Shaping a Minibinder Against Ribosomal Protein uL11

The target is large ribosomal subunit protein uL11 from Rhabditida, or possibly one domain of it: MSKLVLNNVVSVKHNGDLTVEQVINIARQMRPRSMAKKLEGTVKEILGTAQSVGCTVNGQHPHDIVDAIRSGDIVIPED

The starting design is an 86-residue minibinder: DEEEEEEERLAAIVRLMEAAGLIFKEIAKNLSDEELENVLKEFKERVKKDLKKVKSPENKKYLKELGDEFLKAMKEVHKKAKEAQN

Here is the predicted structure of the unmutated complex.
Amino acid sequence: MSKLVLNNVVSVKHNGDLTVEQVINIARQMRPRSMAKKLEGTVKEILGTAQSVGCTVNGQHPHDIVDAIRSGDIVIPED
Amino acid sequence: DEEEEEEERLAAIVRLMEAAGLIFKEIAKNLSDEELENVLKEFKERVKKDLKKVKSPENKKYLKELGDEFLKAMKEVHKKAKEAQN
Repeated sequence: MSKLVLNNVVSVKHNGDLTVEQVINIARQMRPRSMAKKLEGTVKEILGTAQSVGCTVNGQHPHDIVDAIRSGDIVIPED
Repeated sequence: DEEEEEEERLAAIVRLMEAAGLIFKEIAKNLSDEELENVLKEFKERVKKDLKKVKSPENKKYLKELGDEFLKAMKEVHKKAKEAQN
């Protein structure tokens, strides 16, 4: 059971996976070029790009991460 | 005003490519050859969609050429990332 479940998790159809920390780091690198006033806005831009290339974030669809940020479940630093 | 909107539209597409490049650098070592082709296909379709909004033929040509060079560079990044694992 656990081996089969693990194989299914590993073989989930997606084009790579990022952590929220990696998304934040990428957003910081993009800050000078972003039209957004806050880092959170830049993070949402990165999540949109991840969605476009089929990449998941924390194993979830980027839209789910955006919803978590909106609800306050995930807090983006105010840098 | 129309010139400012066109410049903003161009800049947005360039930022898309830059963001995709940074995302790709983080995930490249974990992509199979099939996953690489899917990433590049999805990105190419997104750029193609955004290019329809660009009015200037010269800007369209520039972005198309930049996109082609981006795709080539991403394939090279993937190759180097896989070699570094071996």

Every structure and binding verdict here comes from computation, not from experiment.

The binder's first helix lays L16, A19 and I23 against target T49, while L22, I23 and I27 cover a largely nonpolar stretch that includes target L18, I26 and M30. Binder E18 forms a salt bridge with target R33, and E26 hydrogen-bonds to target Q22. From the second helix, V39 meets target N15, E42 and F43 lean on target V53, and R46 hydrogen-bonds to target S52.

Each step makes replacements in the binder and is compared with the incumbent, the best design so far. Only a predicted improvement is carried forward.

1. In the first helix, R15 grazes target M30 and R33, L16 rests on target T49, and I27 meets target G16, L18 and C55. Could R15→T, L16→R and I27→V weaken the interaction? Yes, the prediction is that they do. T15 hydrogen-bonds to the backbone of target R33, but R16 only brushes T49 and V27 loses C55. Thinner nonpolar packing may be responsible, though no single replacement can be blamed.

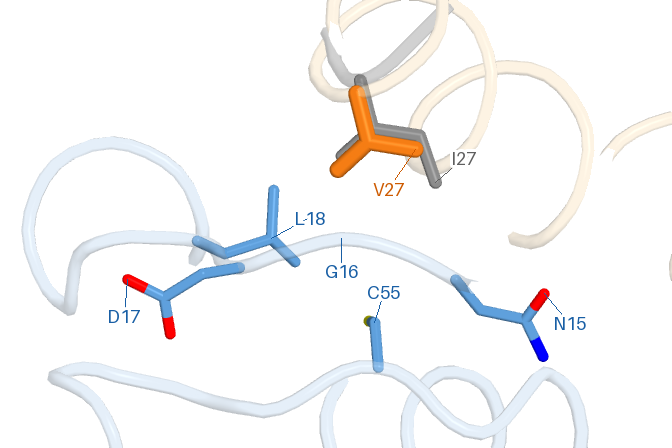
I27→V with target G16, L18 and C55; in close-ups the old side chain is gray, the new one orange and the target blue. Only one of the repeated predictions is pictured each time, with dashes for its possible hydrogen bonds; the text goes by what most predictions agree on, which may be fewer bonds.

2. Binder E42, in the second helix, lies against target V53. How would E42→L change the interaction? It is predicted to strengthen it, and L42 joins the incumbent. Leucine keeps the V53 contact, and binder N38 gains a hydrogen bond to target N15. A valine neighbor probably suits leucine better than it suits a short, negatively charged side chain.

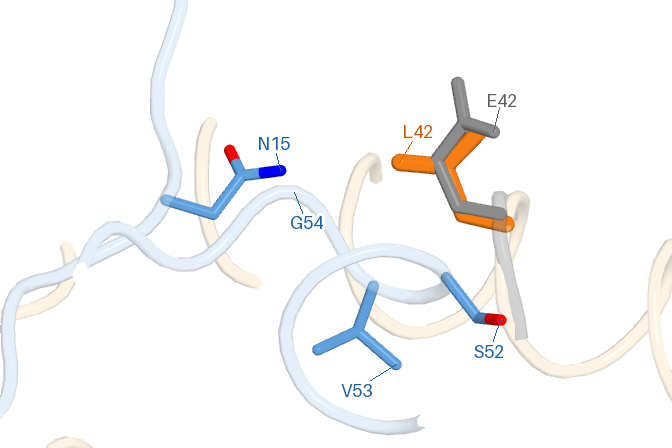
E42→L with target S52, V53 and G54.

3. That leucine now covers target V53. Which better describes the L42→R variant, a stronger binder than the incumbent or a weaker one? Neither; it is predicted to bind about equally, so leucine stays. Arginine lies along target S52, V53 and G54 and hydrogen-bonds to the backbone of Q51 and S52. These bonds may just repay the cost of partly burying a charge.

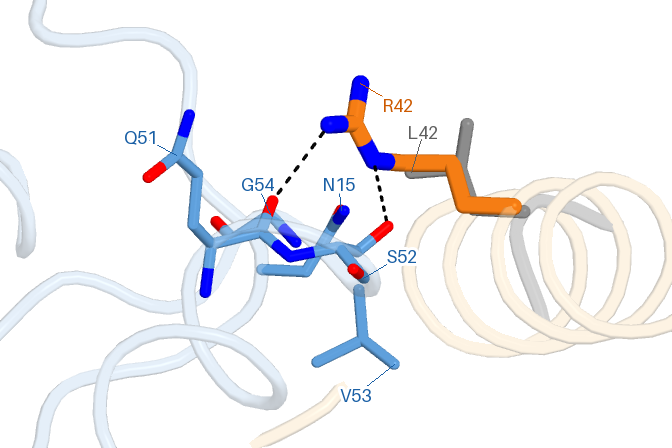
L42→R with target Q51, S52, V53 and G54.

4. In the first helix, A19 touches target T49, while F24 has no lasting target contact. Are A19→M and F24→L bad news for binding? No, the prediction is good news, and both are kept. M19 reaches target M30, E45, I46 and T49, while L24 stays clear. Methionine plausibly fills space that alanine leaves empty, but the pair is only tested together.

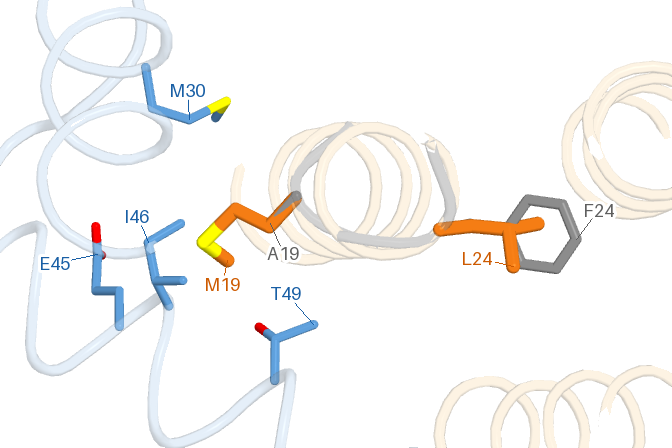
A19→M and F24→L, with target M30, E45, I46 and T49.

5. Binder I27 sits against target L18 and C55. Could I27→F weaken the interaction? Yes, predicted binding falls sharply. The ring keeps both neighbors and adds target G16, but binder L42 leaves target V53 and binder N38 no longer packs against target N15. The ring may be too bulky here, levering the second helix away.

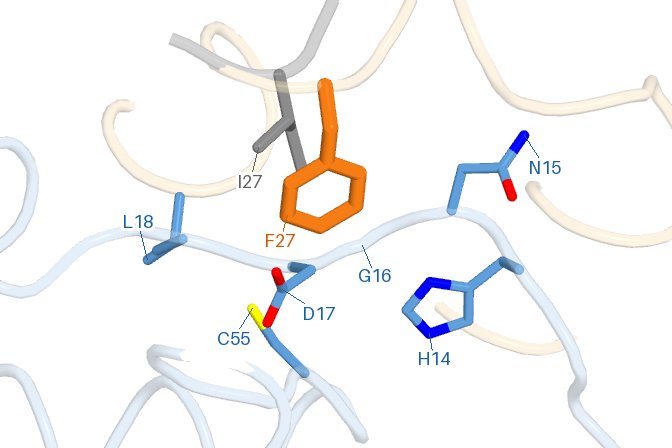
I27→F with target G16, L18 and C55.

6. Binder R46, in the second helix, lies against target S52 and hydrogen-bonds to it. How would R46→V change the interaction? It is expected to weaken it greatly. Valine scarcely reaches S52 and has no side-chain donor, so the position probably needs length and a polar tip.

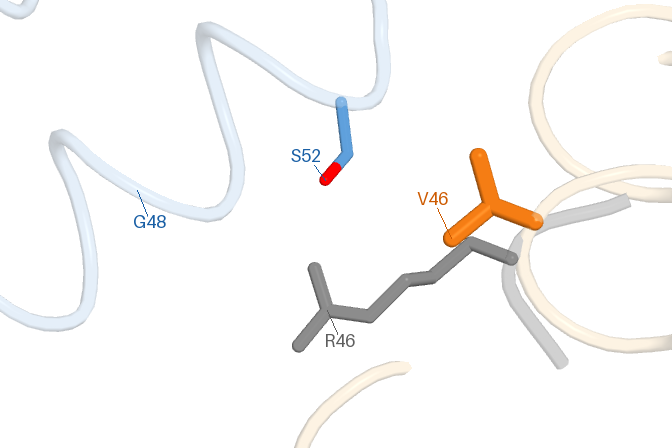
R46→V with target G48 and S52.

7. Binder L16 rests on target T49, E35 in the second helix brushes target H14 and N15, and F70 in the third makes no regular target contact. Do L16→K, E35→Q and F70→Y make a stronger binder or a weaker one? A weaker one, by prediction. None of the new side chains holds a contact, and binder N38 loses its hydrogen bond to target N15. Uncovering T49 is one possible cause.

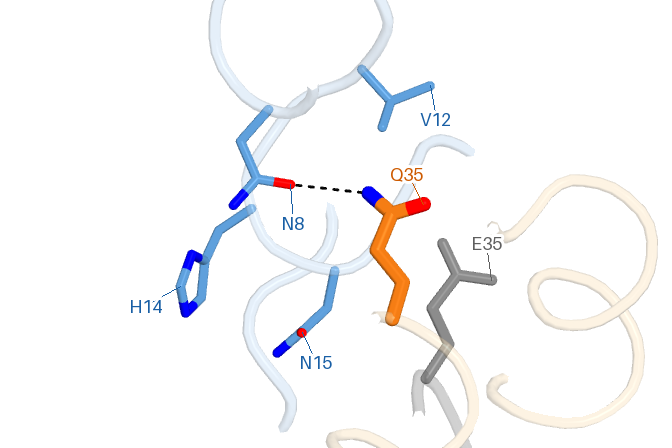
E35→Q with target H14 and N15.

8. Binder E26, in the first helix, lies on target L18 and I26 and hydrogen-bonds to Q22, while binder L42 covers target V53. Are E26→L and L42→I bad news for binding? Yes, the predicted loss is large. L26 still packs but cannot hydrogen-bond to Q22, and I42 meets target V12 instead of V53. Binder I23 also loses target I46, suggesting a wider shift that either replacement could cause.

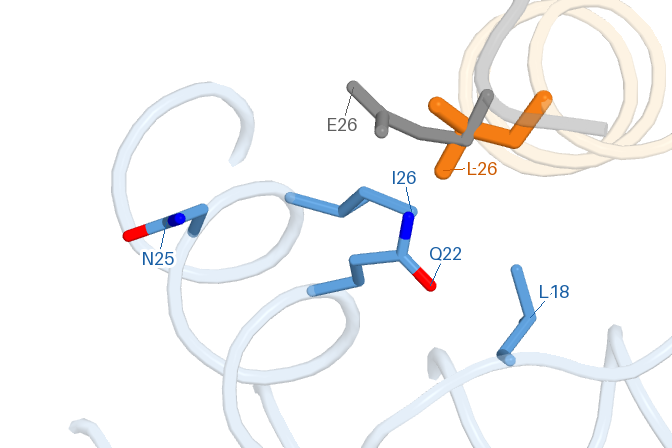
E26→L with target L18, Q22 and I26.

9. Binder R15 now leans on target M30 and forms a salt bridge with target E45, A20 skims target T49, and L42 covers target V53. Could R15→K, A20→V and L42→I weaken the interaction? Yes, the modelled binding drops. Lysine keeps the salt bridge but loses M30, V20 makes only glancing contact, and I42 finds no stable partner. Preserving charge and hydrophobicity seems insufficient when the shapes change.

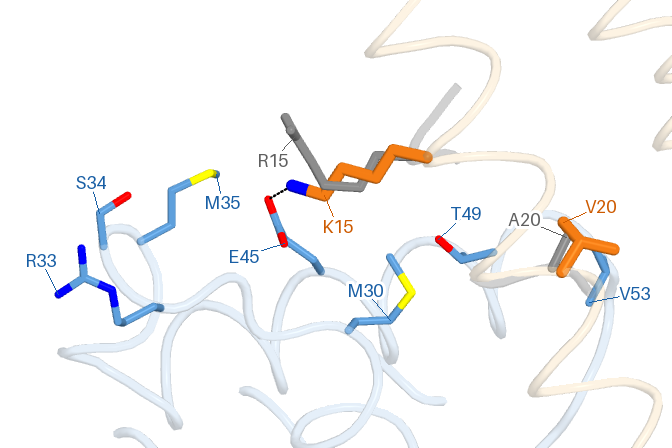
R15→K and A20→V, with target M30, E45, T49 and V53.

10. Binder R15 pairs with target E45, and F43 in the second helix presses on target V53. How would R15→F and F43→S change the interaction? They are predicted to weaken it severely. F15 spreads over target M30, R33, S34 and E45 but cannot form a salt bridge, and S43 falls short of V53. Either loss could matter.

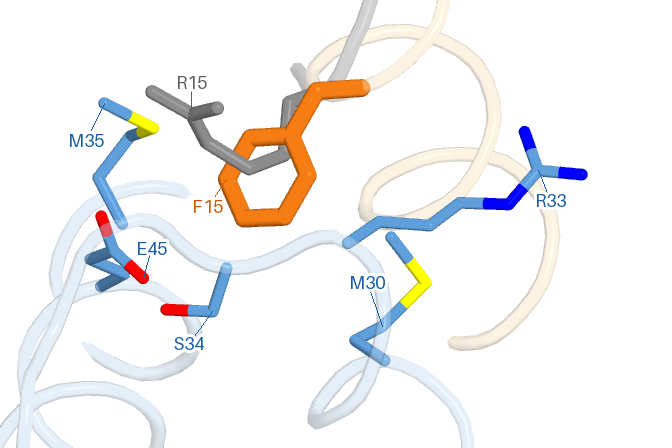
R15→F with target M30, R33, S34 and E45.

11. Binder R15 and E26 bond to target E45 and Q22 respectively, while L31, in the loop after the first helix, touches target N15. Is the variant with R15→Y, E26→M and L31→H stronger or weaker than the incumbent? Far weaker, by prediction. No trustworthy arrangement of the complex emerges, so contacts cannot explain the result.

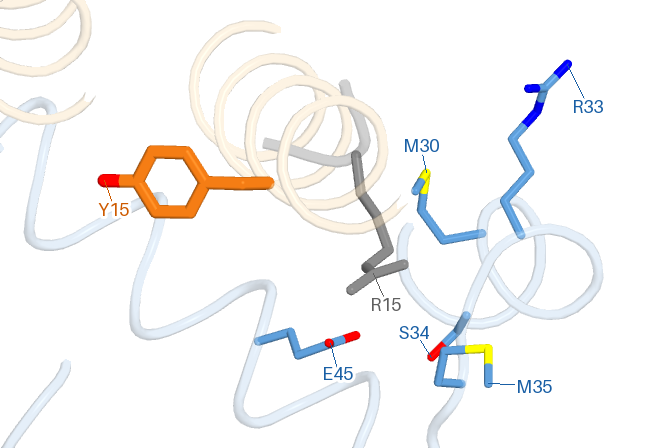
R15→Y with target M30, R33 and E45, the variant laid onto the earlier design's pose.

12. Binder E26 hydrogen-bonds to target Q22, and V39 in the second helix touches target N15 and V53. Are E26→R and V39→T bad news for binding? Yes, computed binding is much weaker. R26 bonds to target N25 and Q29 instead of Q22, and T39 keeps only V53. The new hydrogen bonds apparently do not make up for what the pair gives away.

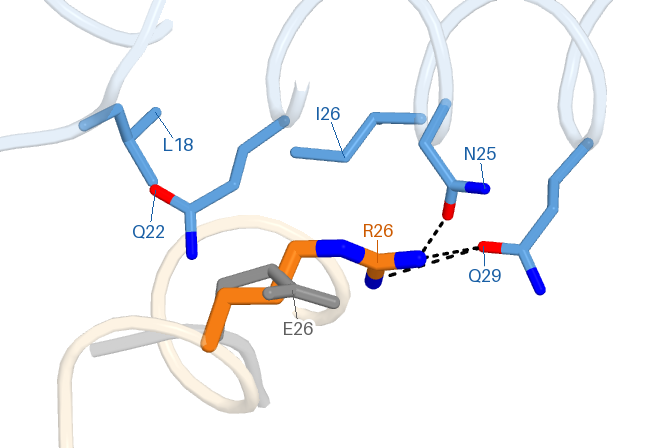
E26→R with target Q22, N25 and Q29.

13. Binder R15 meets target M30 and E45, E35 grazes target H14 and N15, and N38 in the second helix hydrogen-bonds to that N15. Could R15→Y, E35→Q and N38→D weaken the interaction? Yes, that is the prediction. Y15 hydrogen-bonds to target S34 and E45, and Q35 settles on H14, but D38 only skims target K13 and H14. Losing the salt bridge and the N15 bond may outweigh the gains.

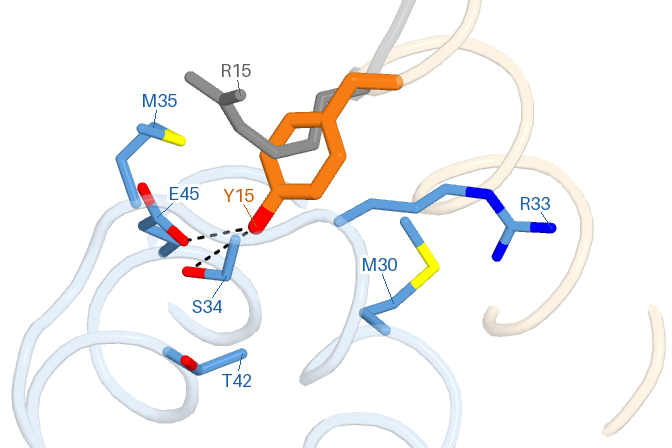
R15→Y with target M30, S34 and E45.

14. In the first helix, A11 has no consistent target contact and I27 meets target L18 and C55; in the second, V39 touches target N15 and V53. How would A11→R, I27→V and V39→H change the interaction? They are predicted to strengthen it, and all three enter the incumbent. R11 stays clear, and V27 meets target G16 and L18. H39 nestles against target N15, G54 and C55 and hydrogen-bonds to the backbone of G16 and V53. Linking two stretches of target backbone is an attractive explanation, though histidine's share is not isolated.

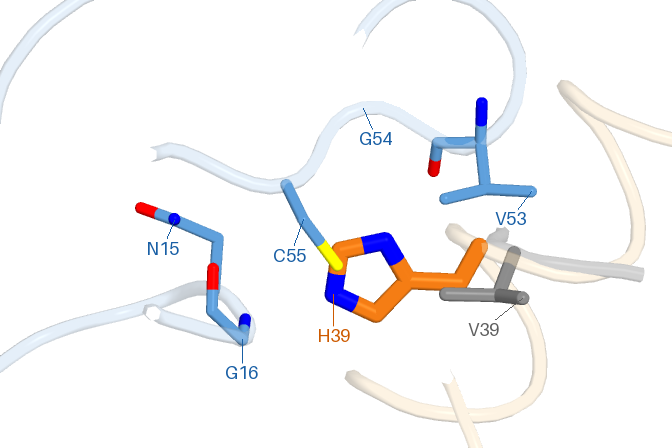
V39→H with target N15, G16, V53, G54 and C55.

15. Binder A20 lightly touches target T49 and V53, and E35 now rests on target H14. Do A20→G and E35→Q give a stronger binder or a weaker one? The model points to a weaker one. Q35 adds a hydrogen bond to the H14 backbone, while binder H39 trades packing on target N15 for V53. The contacts offer no clear cause, though glycine may loosen the first helix.

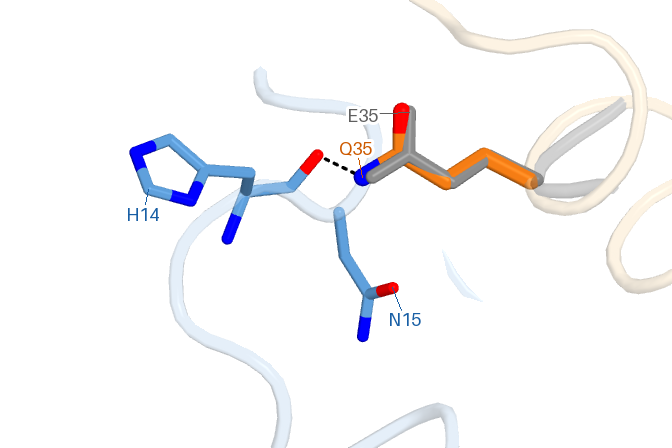
E35→Q with target H14 and N15, the old binder laid onto the new pose.

16. Binder L16 still rests on target T49. Is L16→R, on its own, bad news for binding? Yes, predicted binding suffers heavily. Arginine hardly touches T49, and binder F43 and H39 lose target V53 and N15 respectively. Together with steps 1 and 7, this suggests that the spot beside threonine's methyl group prefers a nonpolar side chain to a long, positive one.

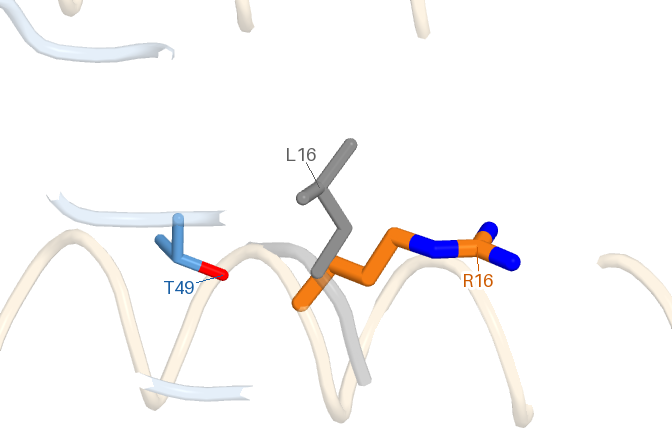
L16→R with target T49.

17. Binder E26 lies on target L18 and hydrogen-bonds to Q22, E35 rests on target H14, and F70 stays off the target. Could E26→T, E35→Q and F70→A weaken the interaction? Yes, by a wide predicted margin. T26 keeps its neighbors but not the hydrogen bond, Q35 stays on H14, and binder L16 and F43 lose their packing. The missing bond may contribute, as may the loss of a large ring that could support the binder's fold.

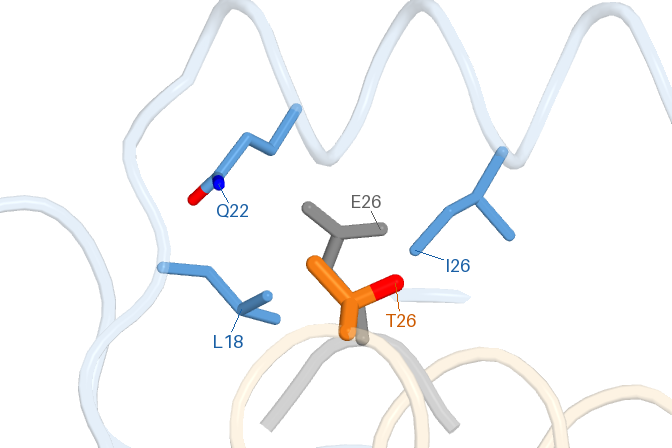
E26→T with target L18, Q22 and I26.

18. The incumbent retains E26 against target L18 and Q22. How would E26→F alone change the interaction? It is expected to weaken it. The ring lies on target Q22, N25 and I26, giving up both L18 and the Q22 hydrogen bond. Every variant that replaces this glutamate is predicted to be weaker, so that bond is probably worth more than added bulk.

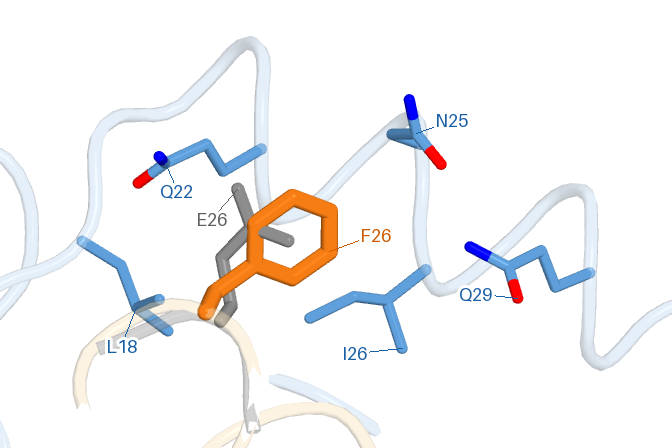
E26→F with target L18, Q22, N25 and I26.

19. Binder E35 touches target H14, and H39 bridges the backbones of target G16 and V53. Do E35→Y and H39→N make a stronger binder or a weaker one? A much weaker one, in the prediction. Y35 lies on target V12 instead. N39 keeps target N15 and the V53 bond but loses G16, G54 and C55. Asparagine may be too small to bridge the gap, although tyrosine could share the blame.

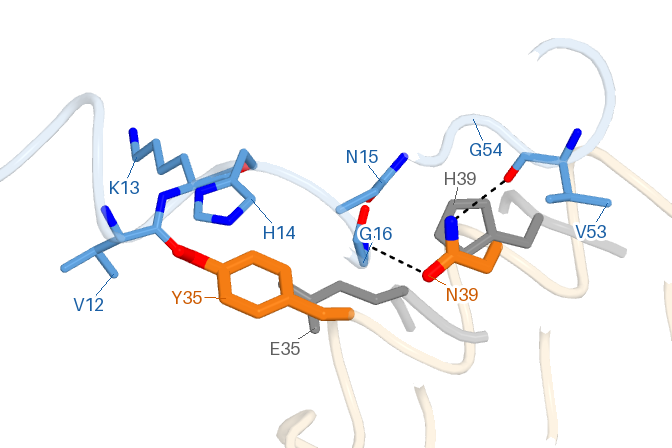
H39→N and E35→Y, with target V12, H14, G16 and V53.

The best design is the incumbent from step 14, carrying A11→R, A19→M, F24→L, I27→V, V39→H and E42→L. Its interface is modelled with confidence, and it is predicted to bind far better than the start. Its sequence is: DEEEEEEERLRAIVRLMEMAGLILKEVAKNLSDEELENHLKLFKERVKKDLKKVKSPENKKYLKELGDEFLKAMKEVHKKAKEAQN

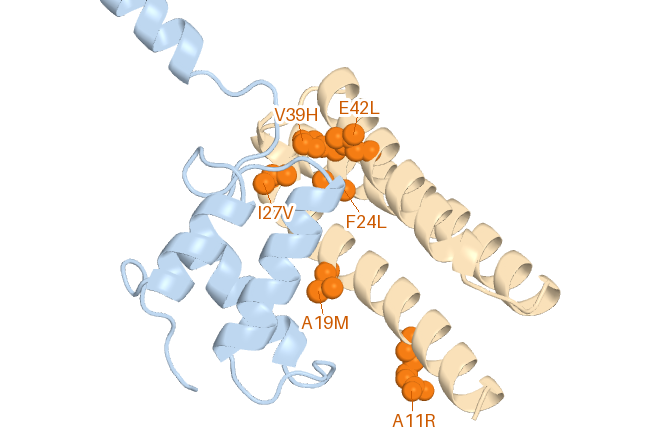
The final complex, with the target pale blue, the binder pale orange and the side chains that differ from the start as orange spheres.

What does this target want from a binder? The predictions favor a nonpolar first-helix face, with L16, M19, L22 and I23 covering the patch formed by target L18, I26, M30, I46 and T49, and a modest side chain such as valine at binder position 27. Around that face they favor keeping polar partners: R15 for target E45, E18 for target R33, and E26 for target Q22.

On the second helix, they favor F43 and either leucine or arginine at position 42 against target V53, R46 reaching target S52, and H39 bonding to the backbone of target G16 and V53. Support for M19, V27, H39, R15 and F43 comes only from combined replacements, and E18, L22 and I23 are never varied.

The clearest things to avoid, each predicted to weaken binding on its own, are arginine at binder position 16, phenylalanine at 26 or 27, and valine at 46. Throughout, the predictions favor close fit and well-placed polar partners over simply touching more of the target.